Designing a minibinder for a Chryseobacterium transcriptional regulator

The target is a helix-turn-helix transcriptional regulator from Chryseobacterium, possibly just one domain of it.

Target sequence: MDKVSRNRGRQLTLVRQIRVLSKTELSKKVSGLKSSDLTQFENGFKYIPEEKQKEIMKVLDWPFEFLDKRHSVEFLI

Starting binder sequence: SSEEEEKAIDKILDAIFGKKEKPVKKIKKLRKKGKKEEAEELLEETTDSLFSDFTGVMNELEDKKAKKLQKEFSKKFLKKFKKNVKEALS

Backbone model:
């Protein structure tokens, strides 16, 4: 698992928690996604296909680009 | 009980953001001096610290299954976060 994928995991935790969704709640909103997939992706242990990552961010109503930007304050202000 | 919970949330938020008064002022000074790279690095460190604190509190509240408190904390945290970033970039 490369650095880009591990960073995206950490950023997903942040957005999911801002939206106050548990991993179980989020997985139910995205077809073919298990809460265990989110646990492993957010911890940097397992890859989720990029198209699925885009679906997740659409459900969270957050720009996909945030997953690659550790300090993207413009998306928060 | 609801008033006590809200006061606890406000106290935690004040502790988190009270630690950031000095970095916010320093970011602002660095930008006025034209030291944009140093200002951006400090902003990154400051926001990383804030989000680390946020995640820690949200994990605690999730463990306690306190969904209502998670919603209140997230909302108030983002409001204070936006205020502090705007000040730093002003």
């Amino acid at each position: 698992m490369d650095k880009v994928s591990r960073n995206r995991g950490r950023q997903l935790t942040l957005v999911r928690q801002i939206r106050v969704l548990s991993k179980t709640e989020l997985s139910k909103k995205v077809s073919g996604l298990k809460s265990s997939d989110l646990t492993q992706f957010e911890n940097g242990f397992k890859y989720i296909p990029e198209e699925k990552q885009k679906e997740i961010m659409k459900v969270l109503d957050w720009p996909f680009e945030f997953l690659d930007k550790r300090h993207s304050v413009e998306f928060l202000i | 009980s609801s008033e006590e919970e809200e006061k606890a949330i406000d106290k935690i938020l004040d502790a988190i953001f009270g630690k950031k008064e000095k970095p916010v002022k320093k970011i602002k000074k660095l930008r006025k001096k034209g030291k944009k790279e140093e200002a951006e690095e400090l902003l990154e460190e400051t926001t990383d610290s804030l989000f680390s604190d946020f995640t820690g509190v949200m994990n605690e509240l999730e463990d306690k299954k306190a969904k209502k408190l998670q919603k209140e904390f997230s909302k108030k945290f983002l409001k204070k976060f936006k205020k502090n970033v705007k000040e730093a970039l002003s």

All structures and binding effects here are computed rather than measured, so they may be mistaken.

If we put isoleucine in place of both Val57 and Lys64 in the binder, do we lose affinity? No, predicted affinity is kept. Both positions lie in the binder's second helix, and neither makes a lasting contact with the target before or after. The starting design remains the current lead.

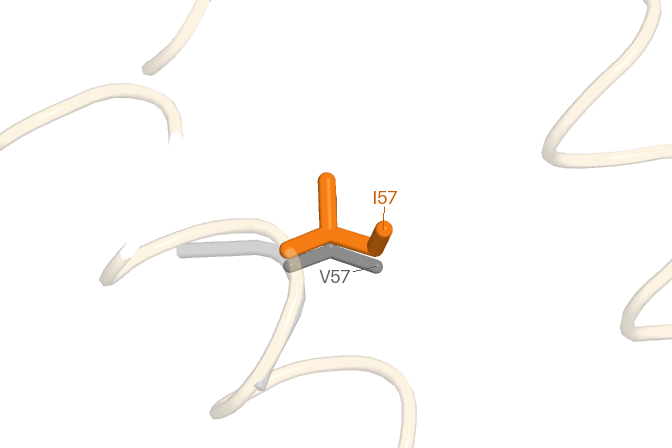
Isoleucine in place of Val57, with the old side chain gray and the new one orange; target residues, blue in other views, are too distant to appear. Here and below, any dashes link polar atoms that lie close in one sampled model; only those that persist from model to model count as bonds in the text.

Are leucine in place of Phe51 and methionine in place of Phe54 bad news for binding? Yes, predicted binding suffers. In the second helix, Leu51 still meets the target's Leu14 and Leu76, but Met54 reaches only Leu14, giving up Gln17 and Ile18. The binder's Lys82 also leaves target Leu76. Broad rings probably cover this greasy surface better, though the edits cannot be judged separately. Both are dropped.

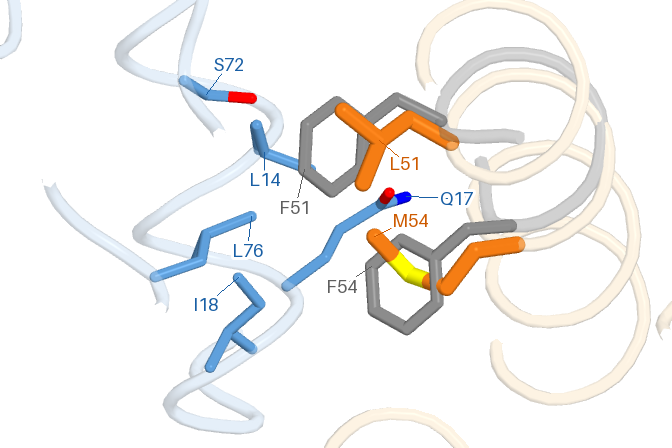
Leucine in place of Phe51 and methionine in place of Phe54, with the target's Leu14, Gln17, Ile18, Ser72 and Leu76.

Would tyrosine in place of Glu44 hurt how this binder sticks to the target? No, the model shows no real effect. The glutamate, in the second helix, forms a salt bridge with the target's Arg70 and a hydrogen bond to His71. Tyrosine lies against both without those bonds, so its ring may make up for the lost polar pairing. Glu44 stays.

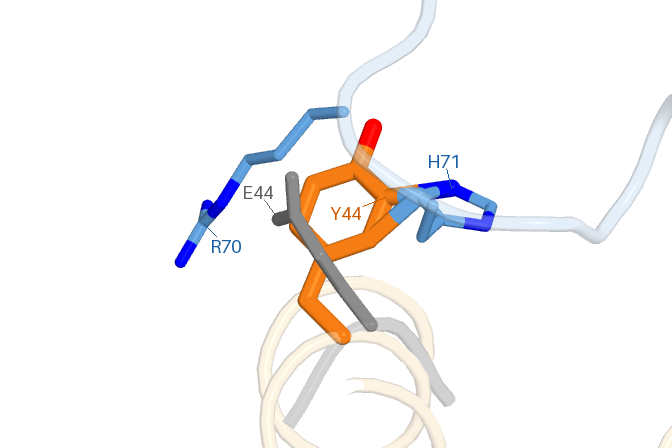
Tyrosine in place of Glu44, with the target's Arg70 and His71.

What is the expected affinity change with arginine in place of Lys82 and leucine in place of Asn84? An increase. In the binder's third helix, Arg82 rests against the target's Ile77, whereas the lysine rested against Leu76. Position 84 has no stable contact either way, although leucine generally favors a helix more than asparagine does. Neither edit can claim the gain alone, and both enter the current lead.

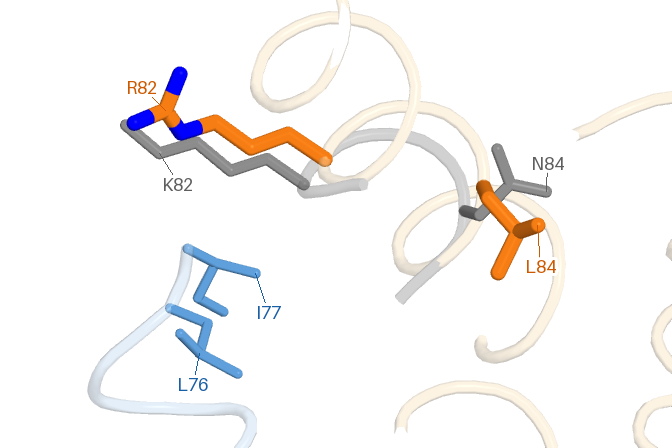
Arginine in place of Lys82 and leucine in place of Asn84, with the target's Leu76 and Ile77.

If we put asparagine in place of Lys67, do we lose affinity? Yes, predicted affinity falls. This third-helix lysine leans on the target's Val20, hydrogen bonds to its backbone and forms a salt bridge with Glu25. The shorter asparagine only grazes Val20. Its limited reach or weaker helix preference could be responsible, but one substitution cannot show that the lost bonds are essential. Lys67 stays.

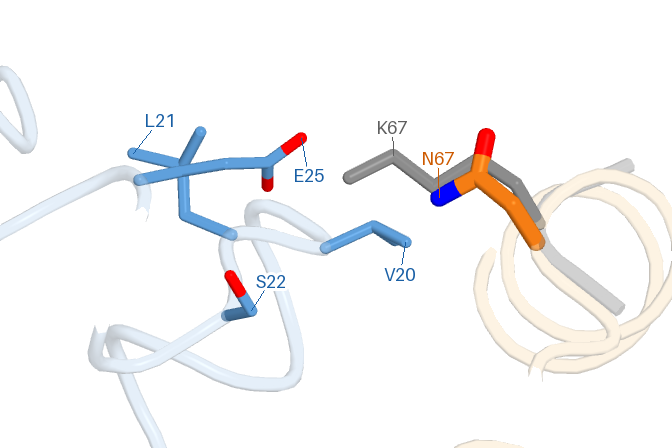
Asparagine in place of Lys67, with the target's Val20, Leu21, Ser22 and Glu25.

Is valine in place of Ser74 bad news for binding? No, good news: predicted binding rises. The serine, in the third helix, hydrogen bonds to the backbone of the target's Ile18. Valine instead nestles against Ile18 and Val20, while the binder's Lys67 stops leaning on Val20. Covering these nonpolar side chains seems worth more than the hydrogen bond. Val74 joins the current lead.

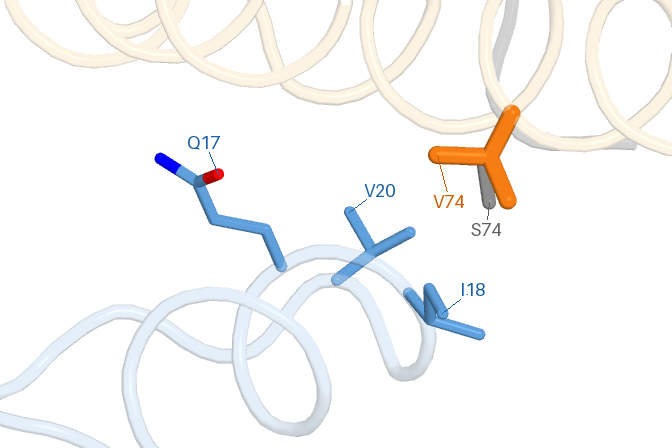
Valine in place of Ser74, with the target's Gln17, Ile18 and Val20.

Would alanine in place of Thr47 hurt how this binder sticks? No, it is predicted to make little difference. Threonine sits against the target's His71 from the second helix, and alanine hardly reaches it. Elsewhere, binder Glu41 pairs with target Arg70 and binder Glu62 bonds to target Gln17. The threonine's contact appears either minor or easily offset. The current lead stands.

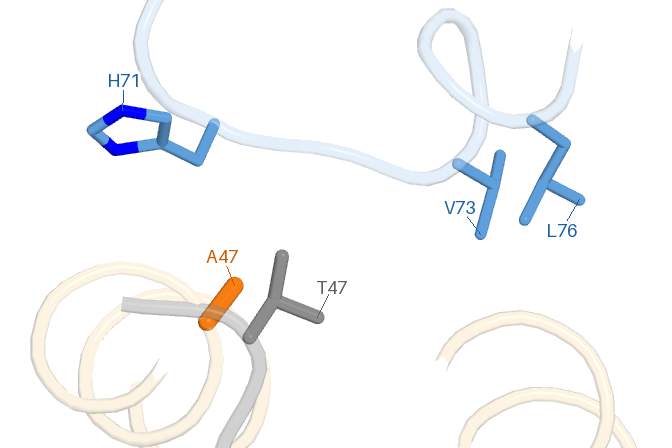
Alanine in place of Thr47, with the target's His71, Val73 and Leu76.

What is the expected affinity change with isoleucine in place of Lys71 and leucine in place of Arg82? None to speak of. In the third helix, Ile71 touches the target's Val20 just as the lysine's carbon chain does, and Leu82 trades target Ile77 for Leu76. The binder's Asp48 exchanges its salt bridge to target Arg70 for hydrogen bonds to Ser72, and both second-helix phenylalanines lose some contact. The shifts may cancel out, and neither edit is kept.

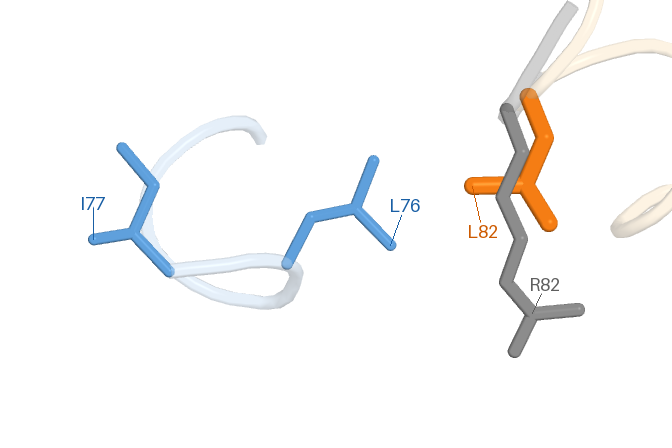
Leucine in place of Arg82, with the target's Leu76 and Ile77.

If we put glutamate in place of Lys67, do we lose affinity? No, computed affinity holds. The hydrogen bond to the target's Val20 backbone and the salt bridge with Glu25 both vanish, leaving a negative charge near Glu25. The contacts do not explain this tolerance. It suggests that lost bonds alone do not account for asparagine's result, although the current lead has since gained Val74. Lys67 remains.

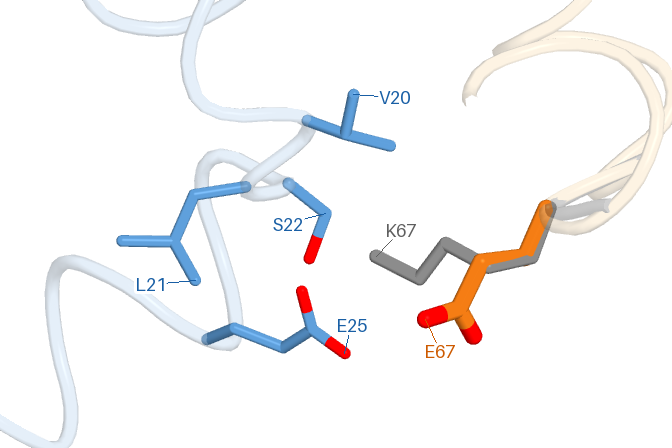
Glutamate in place of Lys67, with the target's Val20, Leu21, Ser22 and Glu25.

Is phenylalanine in place of Arg82 bad news for binding? No, the prediction is neutral. Like leucine, the ring settles against the target's Leu76 instead of Ile77, apparently swapping one nonpolar partner for another. Nearby, the binder's Thr47 gains contact with target Val73 as its Val85 loses it. The edit is not carried forward.

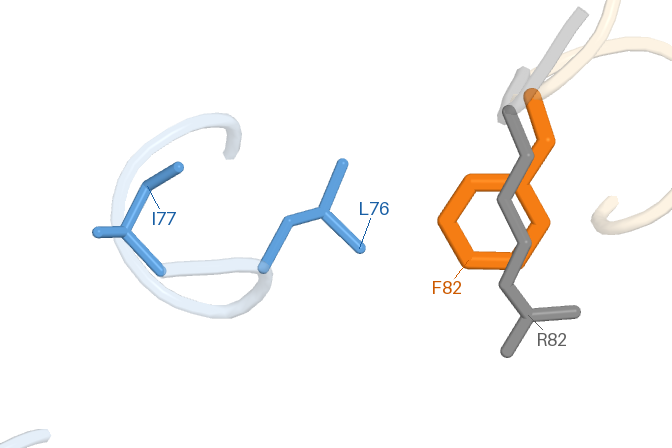
Phenylalanine in place of Arg82, with the target's Leu76 and Ile77.

Would tyrosine in place of Glu44 hurt binding in the current lead, with its altered third helix? No, again no real effect is expected. Here the glutamate only brushes the target's Arg70, while tyrosine lies against Arg70 and His71. The salt bridge to Arg70 passes from the binder's Asp48 to its Glu41, suggesting that this patch accepts several arrangements about equally. Glu44 is retained.

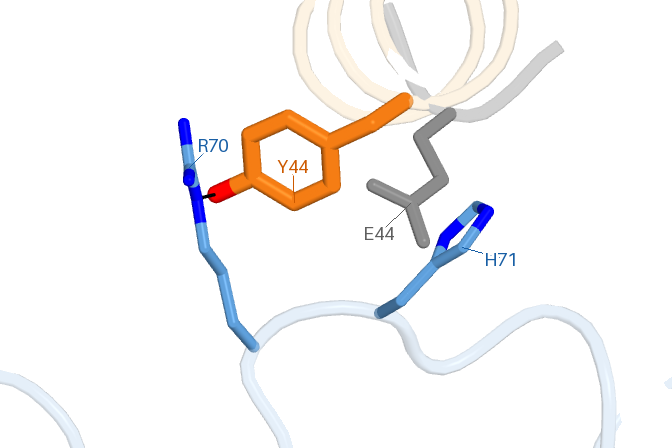
Tyrosine in place of Glu44, with the target's Arg70 and His71.

What is the expected affinity change with tryptophan in place of Arg82? Essentially none. This larger ring also moves from the target's Ile77 to Leu76. The binder's Asp48 and Phe51 pick up target Ser72, while its Val85 leaves target Val73. With leucine, phenylalanine and tryptophan all tolerated, position 82 seems not to need a positive charge or to reward bulk. Arg82 stays.

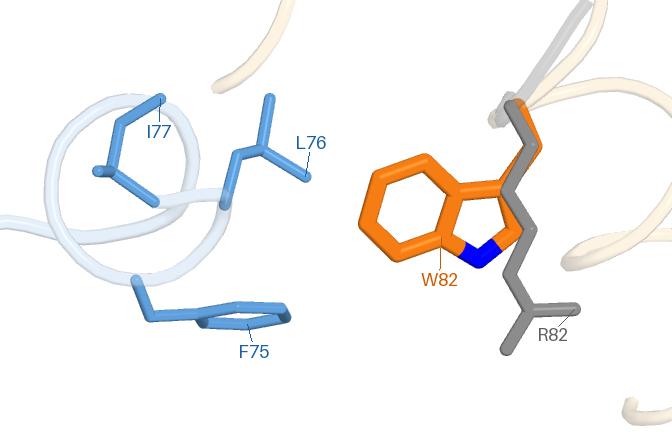
Tryptophan in place of Arg82, with the target's Phe75, Leu76 and Ile77.

If we put glutamine in place of Glu45, do we lose affinity? No, modelled affinity is about the same. The edit removes a negative charge from the second helix, but neither side chain engages the target consistently, which probably explains the indifference. The current lead is unchanged.

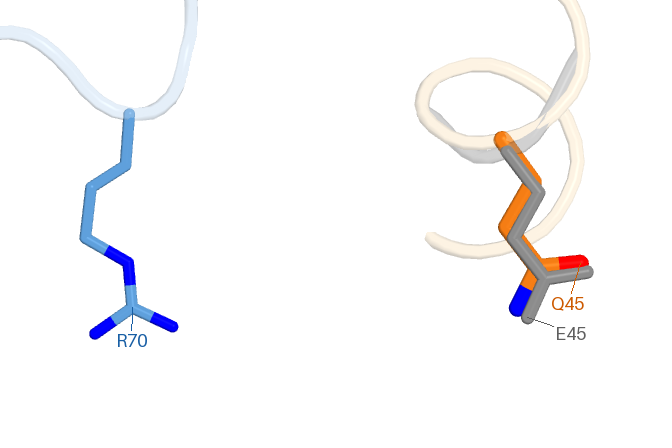
Glutamine in place of Glu45, with the target's Arg70.

Are threonine in place of Met58 and asparagine in place of Val85 bad news for binding? Yes, binding is predicted to suffer. In the second helix, Thr58 keeps contact with the target's Gln17 and adds a hydrogen bond, but the binder's Thr55 loses its own bond to that residue. In the third helix, Asn85 still meets target Val73, now offering a polar amide to a greasy partner. Either loss of nonpolar character could be the cause, and both edits are discarded.

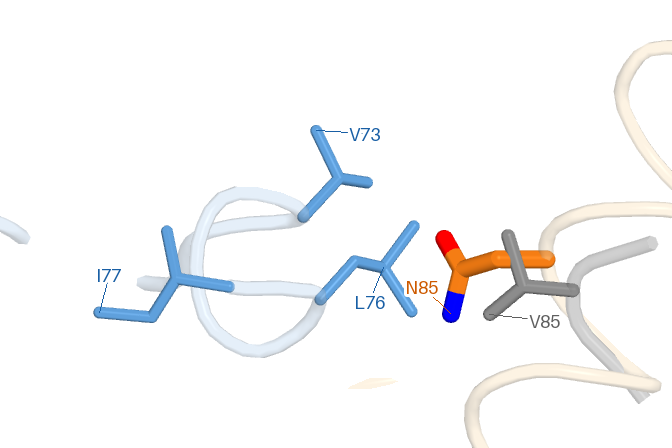
Asparagine in place of Val85, with the target's Val73, Leu76 and Ile77.

Would leucine in place of Thr55 and histidine in place of Met58 hurt how this binder sticks? Yes, they are predicted to hurt badly. Leu55 gives up the threonine's hydrogen bond to the target's Gln17 and presses against Leu14 and Gln17, while binder Phe54 loses target Leu14. His58 bonds to both the side chain and backbone of Gln17, yet the design is not rescued. Crowding or poorly placed polar groups may be at fault, with neither edit isolated. Thr55 and Met58 stay.

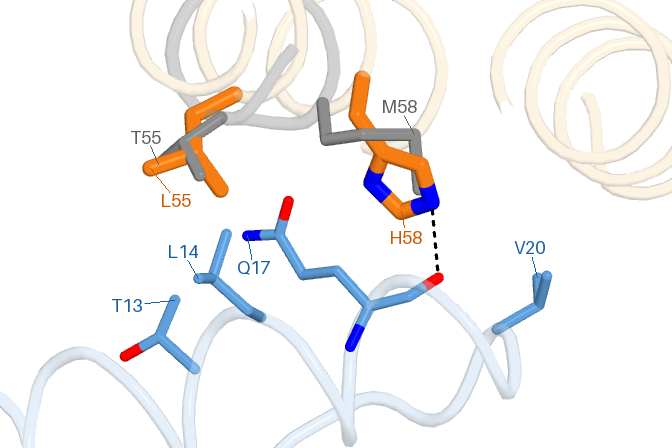
Leucine in place of Thr55 and histidine in place of Met58, with the target's Thr13, Leu14, Gln17 and Val20.

What is the expected affinity change with tryptophan in place of Asp48? A gain. The aspartate, in the second helix, forms a salt bridge with the target's Arg70 and a hydrogen bond to His71. Tryptophan lies against both and reaches Arg10 as well, hydrogen bonding to it through the binder's backbone. Aromatic rings pair well with the flat groups of arginine and histidine, so this wider coverage plausibly outweighs the lost charge pair. Trp48 enters the current lead.

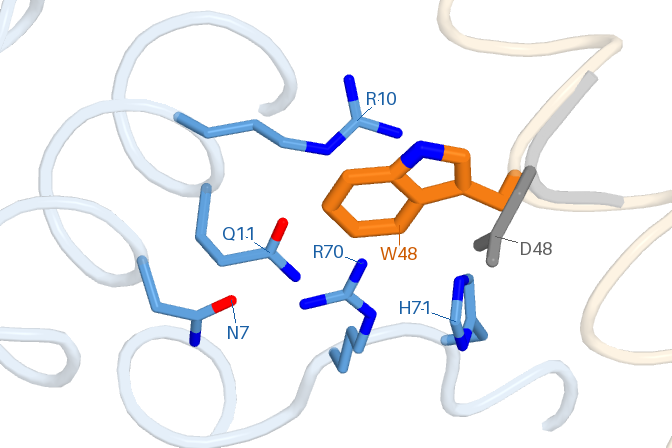
Tryptophan in place of Asp48, with the target's Asn7, Arg10, Gln11, Arg70 and His71.

If we put valine in place of Phe54, do we lose affinity? Yes, predicted affinity falls sharply. The ring spans the target's Gln17 and Ile18, whereas valine makes no lasting contact. The binder's Trp48 also loses its bond to target Arg10, and its Phe81 leaves target Ile77. A short side chain probably leaves a gap here, in line with the earlier design containing Met54. Phe54 stays.

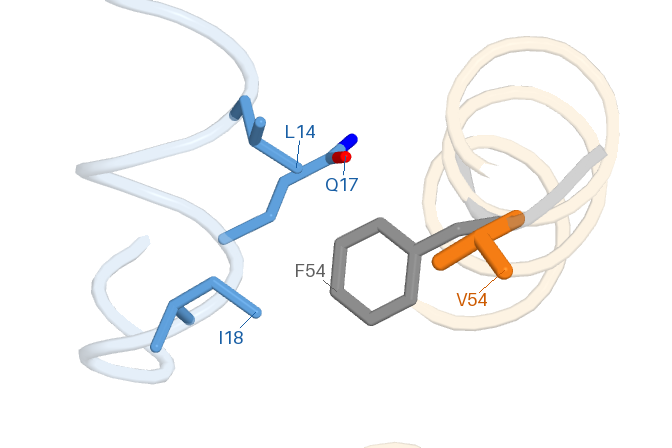
Valine in place of Phe54, with the target's Leu14, Gln17 and Ile18.

Is asparagine in place of Thr47 bad news for binding? Yes, modelled binding weakens. In the current lead, threonine touches the target's Val73, while asparagine turns to His71. Again the bond from binder Trp48 to target Arg10 disappears, as does the contact of binder Phe81 with target Ile77. Since alanine was tolerated before Trp48 arrived, the trouble may be an ill-fitting amide more than the missing threonine. Thr47 is kept.

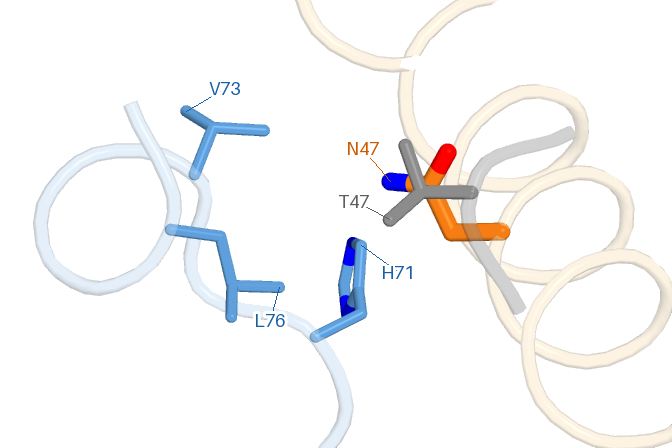
Asparagine in place of Thr47, with the target's His71, Val73 and Leu76.

The best design overall carries Trp48, Val74, Arg82 and Leu84. It is predicted to bind far better than the starting design, with a confidently modelled interface.

Final binder sequence: SSEEEEKAIDKILDAIFGKKEKPVKKIKKLRKKGKKEEAEELLEETTWSLFSDFTGVMNELEDKKAKKLQKEFVKKFLKKFRKLVKEALS

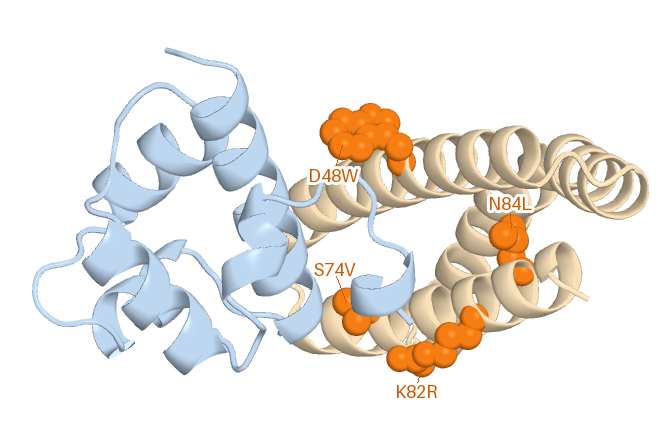
The whole final complex, with the target pale blue, the binder pale orange and side chains that differ from the start as orange spheres.

The predictions favor a binder that covers this target's nonpolar surface from its second and third helices. They want a large ring at binder position 54 against the target's Gln17 and Ile18, a small nonpolar side chain at 74 against Ile18 and Val20, and tryptophan at 48 across Arg10, Arg70 and His71. Evidence from paired edits also supports keeping the binder's Phe51 against target Leu14 and Leu76, its Thr55 and Met58 at target Gln17, and its Val85 at target Val73. Arg82 and Leu84 are favored together, though 82 also accepts large nonpolar residues.

The predictions discourage shrinking binder position 54, placing asparagine at 47 or 67, and making paired changes that trade Met58 for a polar residue. They show little reward for the substitutions tried at 44, 45, 57, 64 and 71. On this target, well-placed nonpolar and aromatic contact is expected to count for more than an extra hydrogen bond or salt bridge.